User: How does this starting nanobody sit on its target, a HIT domain-containing protein from the Terrabacteria group?

Target: MDCLFCKMIKGDVPCKKIYEDDLVIGILDLYPDSDGHTLIIPKEHYEDLTKIPNELLIHINDVVKEIMPTLMDKMKAKSFSTRVNYGESQAIKHYHMHLLPNYHMKPVTIKQDEAYDILKDVFKSN

Starting design: EVQLVESGGGLVQAGGFLRLSCELRGSSLDNYVVAWFRQAPGKEREFVAGMKHNSYYAEFVKGRFTISRDNAKSTVYLQMSSLKPEDTAIYFCARSNADFSSSYFGVFDYWGRGTQVTVSS

Modelled complex:
């Protein structure tokens, strides 16, 4: 498969992974829109919101509910937004959800590497 | 139609300075990462520096190069200082998608034709 996210999931392209379970990974954005800007990406390739099974959408929402309080705490965030792009604004045709602590409320204050050092061991699966 | 036009390359002595410019035509800079990559003969294209609201530099050039932007001119600059012969390459300007950002060249949708930088000893 010639998809960037599929290559990252396989380990062929490096990424800053802060979450992983059997169905999804969570990776940091290099030029974040907010501190701790994370993408939740299903391991199985579905092009967009119209293709991904509802059961997987439910799992992704469960992951967000699980990690959001800690992600907000570690990023010192008082607000939280999610974003799913569709159509022209979705540049990579593999479904993903953006997690955006303090989006549009505070400027970005830390780089991806700094966020990674804070978050890399926080969400280790049991 | 989006076009990226690089300029400012040339021949310079080791220790010297150059300022590269990348003008985006048909696009604003708003909400896009604009980055510089370079490619030496026989090597893969590699990330040099990128900018959106803040800047990020590849480890090998950190401290010697400065990326900046002028939104009114839709132009991104790479100020290069303390140049070394190993900096010799074609320098490309690229604009990322608005969805996911990384230093991986595959996330960049639009590319300039490149400008040659040659650093002599």

Expert: It has no reliable placement on the target. All structures and outcomes here are computed rather than measured, and real binding may differ. Numbering runs sequentially along each chain, not by an antibody scheme.

User: Suppose the first trial introduces Y56H+A98G+F100Y into the binder's CDR2 and CDR3, where no contacts can yet be assigned. What happens to binding?

Expert: Predicted binding increases, making this the incumbent, the design that further replacements build on. Binder H56 hydrogen-bonds to the backbone of target L30 and rests against L30 and Y31. Binder Y100 nestles among target F5, M8, I27, D29 and L39, while G98 grazes target R83 and N85. The largely hydrophobic patch plausibly suits an aromatic ring, but no single replacement can take the credit.

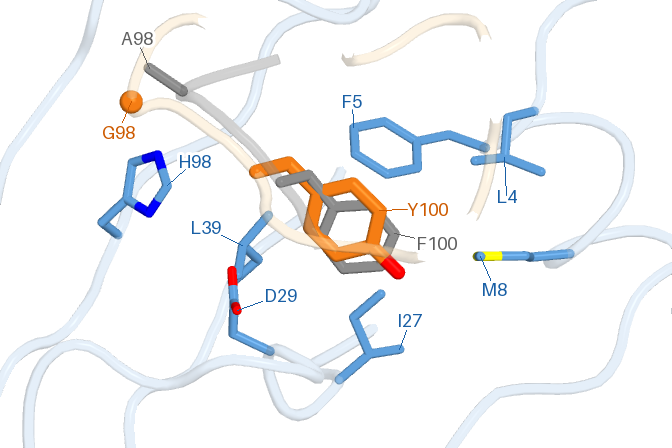
F100Y and A98G near target F5, M8, I27, D29 and L39, with old side chains gray, new ones orange and target residues blue. The close-ups each come from a single predicted structure, whose polar contacts are dashed; the text goes by what most predictions agree on, which may be fewer bonds.

User: In CDR3, D99 hydrogen-bonds to target N85, H96, H98 and the A91 backbone, Y100 occupies that hydrophobic patch, and S102 brushes target L30 and Y31. Would D99Y+Y100I+S102K strengthen the grip?

Expert: No, the predicted grip is far weaker. No dependable placement remains, perhaps partly because tyrosine cannot reproduce the compact aspartate's hydrogen bonds.

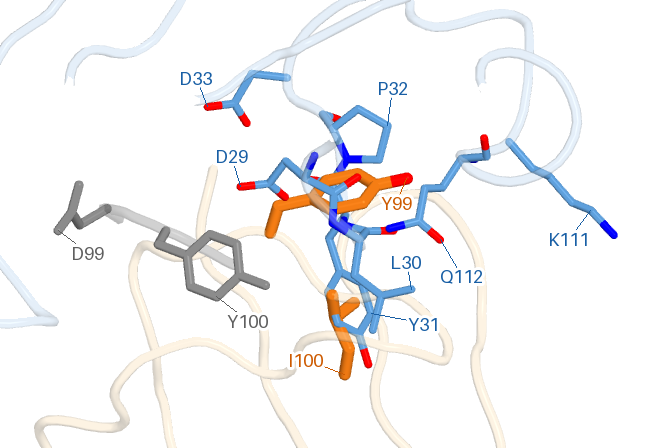
D99Y and Y100I laid onto the incumbent's pose, near target D29, L30, Y31, P32 and D33.

User: V33 in CDR1 leans on target Y31. Is V33I better, worse or a tie?

Expert: Worse, as modelled. Isoleucine still meets Y31, and contacts appear elsewhere, including binder Y100 with target I92. However, binder K52 and S103 lose their hydrogen bonds to Y31, so the extra bulk may disturb the fit around it.

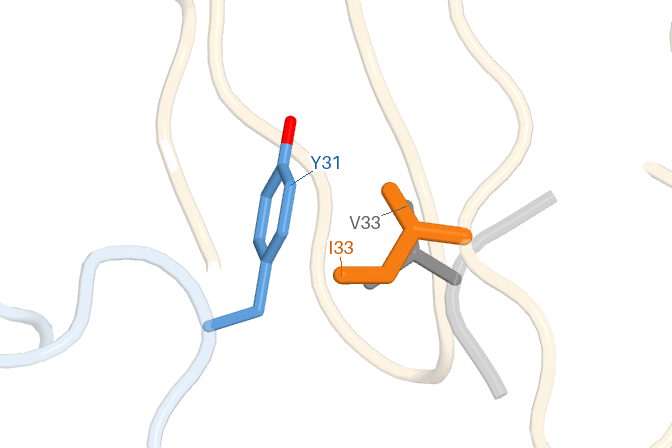
V33I beside target Y31.

User: Does V33S, at that same contact with target Y31, favor or disfavor binding?

Expert: It disfavors predicted binding, and the pose becomes uncertain. With serine smaller and polar, and isoleucine larger, valine seems to offer a suitable amount of nonpolar surface.

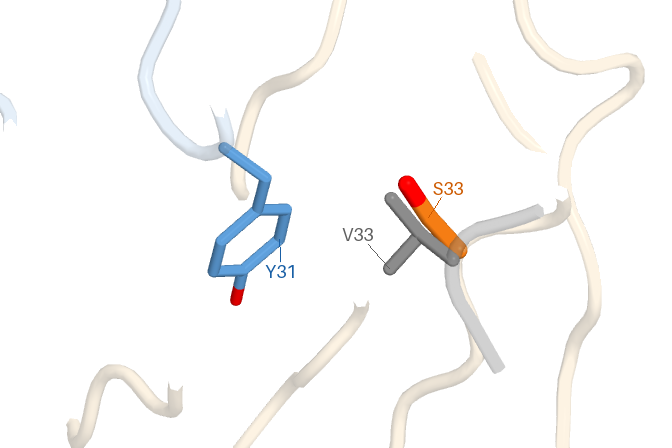
V33S beside target Y31.

User: In which direction does D99S push binding, given the aspartate's bonds to target N85, H96 and H98?

Expert: Sharply downward, in the prediction. This replacement alone leaves the binder without a settled position. Serine probably lacks the reach and charge to sustain that network.

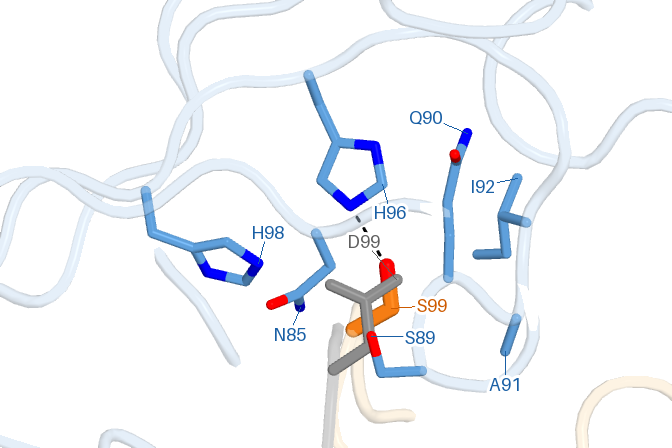
D99S among target N85, A91, H96 and H98.

User: Suppose G98P+D99V+Y104R goes into CDR3. Besides D99's network, G98 skims target R83 and N85, and Y104 lies against target L4. What happens?

Expert: Expected binding drops steeply, with no trustworthy pose. Valine's side chain cannot hydrogen-bond, proline restricts the loop, and arginine brings charge beside a leucine. Any of these could contribute.

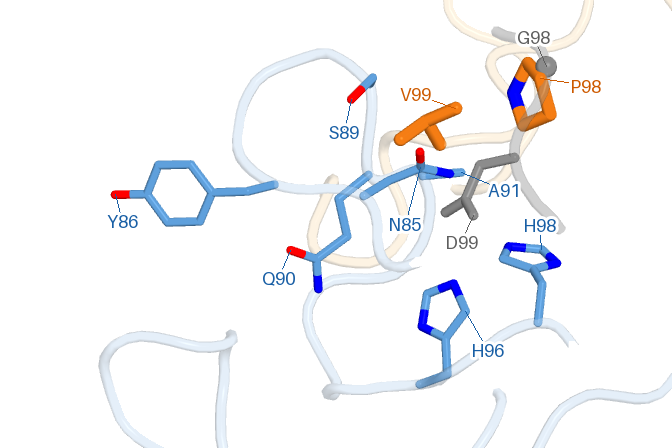
D99V and G98P laid onto the incumbent's pose, near target N85, A91, H96 and H98.

User: S101 in CDR3 touches target Y31, and its backbone hydrogen-bonds to target D29 and L30. Would S101A strengthen the grip?

Expert: Yes, predicted binding strengthens, and this becomes the incumbent. Alanine keeps the Y31 contact without those bonds. Binder N54 gains a hydrogen bond to the target's L30 backbone, and Y100 trades target M8, I27 and D29 for I92. A methyl group may suit the neighboring ring better than a hydroxyl, though these mixed changes give no clear explanation.

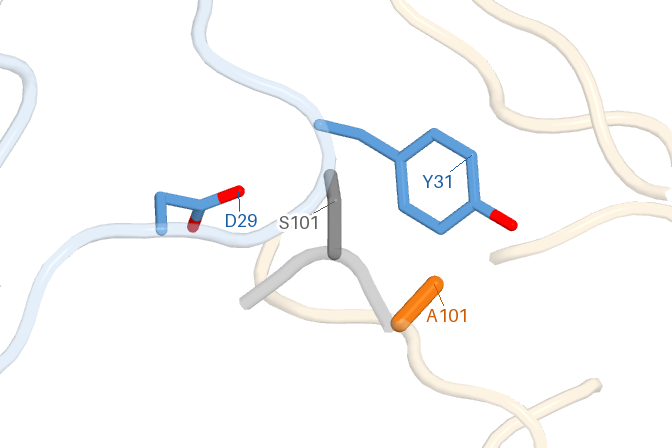
S101A beside target D29 and Y31.

User: Binder S102 now lightly touches target L4, L30 and Y31. Is S102T better, worse or a tie?

Expert: Worse, by prediction. Threonine makes the same faint contacts, and binder Y100 regains target M8 and D29. The contacts don't explain the decline.

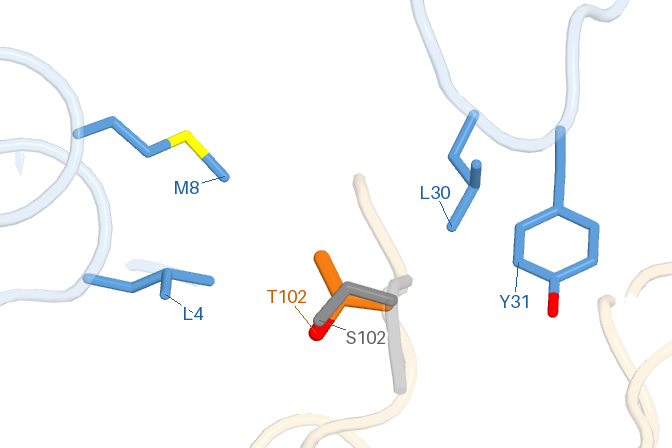
S102T near target L4, M8, L30 and Y31.

User: K52 in CDR2 forms a salt bridge with target D33, lies along Y31 and bonds to its backbone. In CDR3, N97 bonds to the target's E88 backbone and touches A91, while Y100 meets target F5, L39 and I92. Does K52N+N97L+Y100L favor binding?

Expert: It strongly disfavors modelled binding, and no convincing pose emerges. A positive charge, a polar amide and an aromatic ring are replaced together, so their effects cannot be separated.

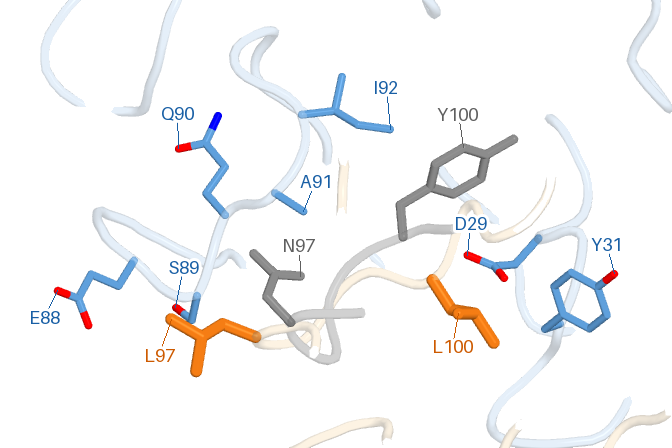
Y100L and N97L near target E88, S89, A91 and I92.

User: Binder D99 still bonds to target N85, H96 and H98. Which way does D99T push binding?

Expert: Far downward, as computed, with no reliable placement. As with serine, a hydroxyl appears to be a poor substitute for a carboxylate beside these histidines.

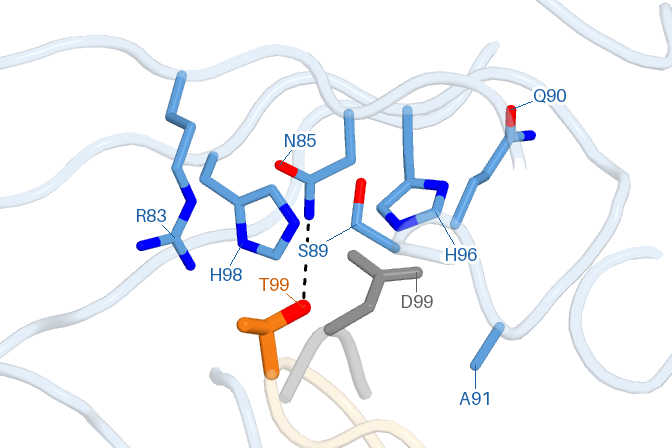
D99T among target N85, A91, H96 and H98.

User: Binder V33 rests on target Y31, G50 in CDR2 just reaches it, and G98 grazes target R83. What happens with V33I+G50V+G98Y?

Expert: Predicted binding decreases greatly, and the pose is unresolved. Every replacement adds bulk, so crowding is plausible. V33I is unfavorable alone in an earlier incumbent, but neither glycine replacement is isolated.

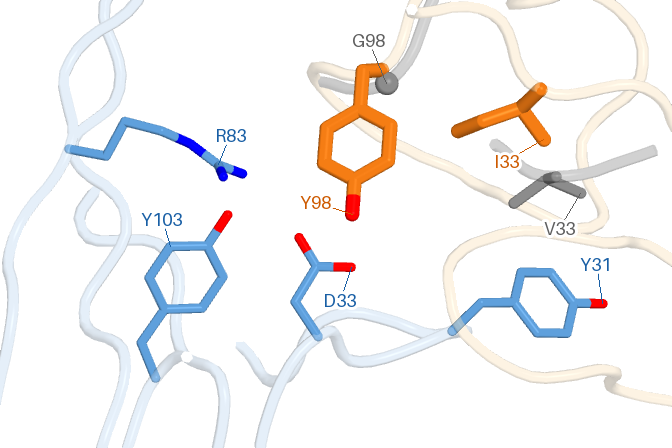
G98Y and V33I near target Y31, D33, R83 and Y103.

User: D109 in CDR3 makes marginal contact with target E88. Would D109A strengthen the grip?

Expert: Yes, binding is expected to strengthen, and this is the new incumbent. Alanine has no lasting target contact, while binder D99 gains a backbone hydrogen bond to target H98. Removing a negative charge near E88 may relieve repulsion.

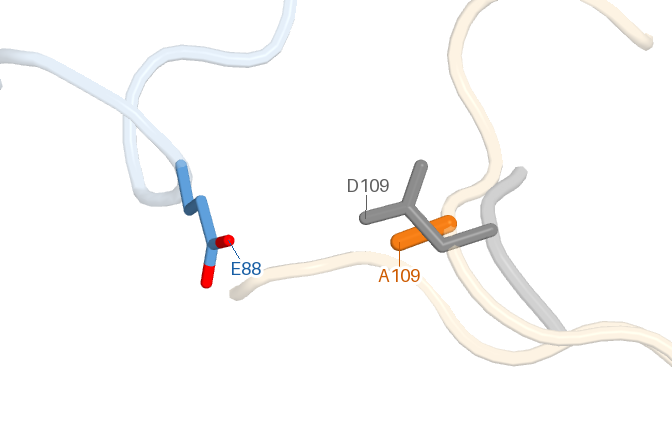
D109A near target E88.

User: Binder Y104 now only brushes target L4. Is Y104F better, worse or a tie?

Expert: A predicted tie, so the incumbent keeps tyrosine. Phenylalanine touches L4 just as lightly, suggesting that the hydroxyl matters little.

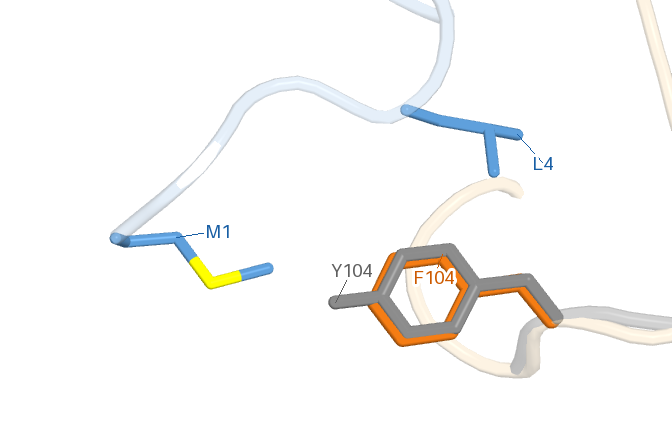
Y104F near target M1 and L4.

User: Binder S102 still skims target L4, L30 and Y31. Does S102G favor or disfavor binding?

Expert: It disfavors computed binding. Glycine grazes only L30 and Y31. Binder Y100 picks up target L4 and M8, but A101 loses target Y31, and D99 loses its backbone bond to target H98. Since threonine also fares worse, serine may support a loop shape that neither extra flexibility nor branching preserves.

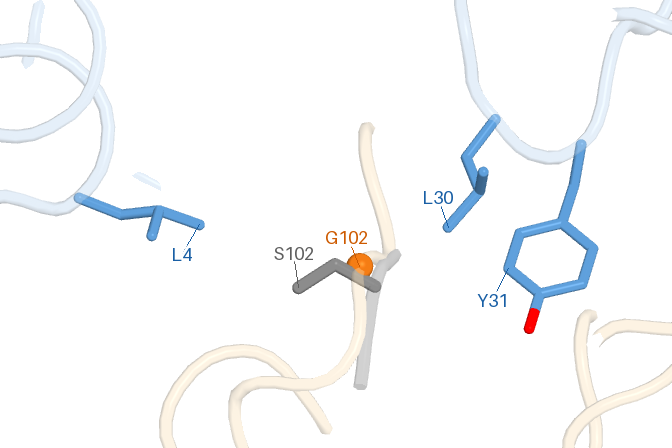
S102G near target L4, L30 and Y31.

User: S28 and D30 in CDR1 have no persistent target contacts, and S102 has those faint ones. Which way does S28T+D30E+S102G push binding?

Expert: Downward, in the prediction. T28 and E30 make no steady contact either, and the interface changes match those of S102G alone, which points to the glycine as the likely cause.

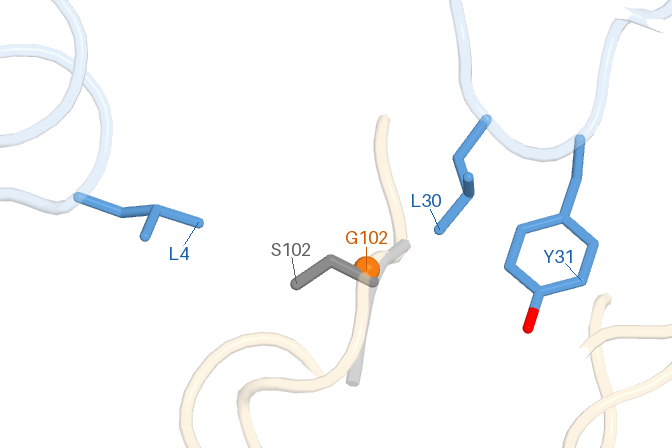
S102G in the combined variant, near target L4, L30 and Y31.

User: Which design is best overall?

Expert: The incumbent carrying Y56H+A98G+F100Y+S101A+D109A. Its predicted binding is far better than the starting design's, and its interface is modelled with confidence.

Final design: EVQLVESGGGLVQAGGFLRLSCELRGSSLDNYVVAWFRQAPGKEREFVAGMKHNSHYAEFVKGRFTISRDNAKSTVYLQMSSLKPEDTAIYFCARSNGDYASSYFGVFAYWGRGTQVTVSS

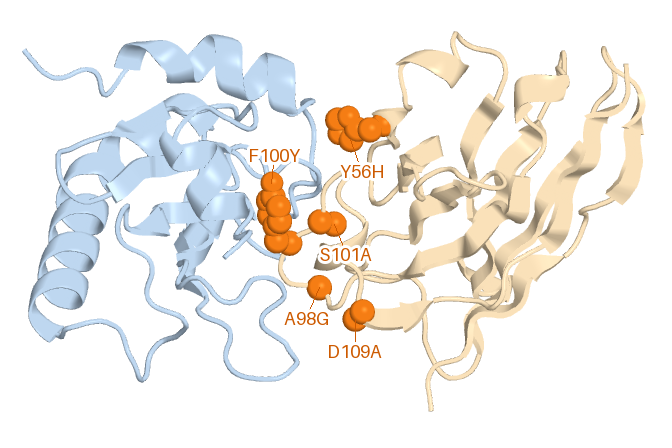
The final complex, with the target pale blue, the binder pale orange and side chains that differ from the start as orange spheres.

User: What does this target want from a binder?

Expert: The predictions most clearly favor aspartate at binder position 99, hydrogen-bonding to target N85, H96, H98 and the A91 backbone. Beside it, Y100 sits against the hydrophobic target residues F5, L39 and I92, although no trial isolates the need for tyrosine. Binder V107 also meets I92, and N97 bonds to the target backbone at E88 and S89.

Around target Y31, they favor small nonpolar side chains, valine at binder position 33 and alanine at 101. CDR2 supplies polar partners: K52 pairs with target D33, while N54 and H56 bond to the target's L30 backbone.

At the edge, they favor serine at binder position 102 and alanine over aspartate at 109, near target E88, while 104 accepts tyrosine or phenylalanine. They disfavor serine or threonine at 99, isoleucine or serine at 33, and threonine or glycine at 102.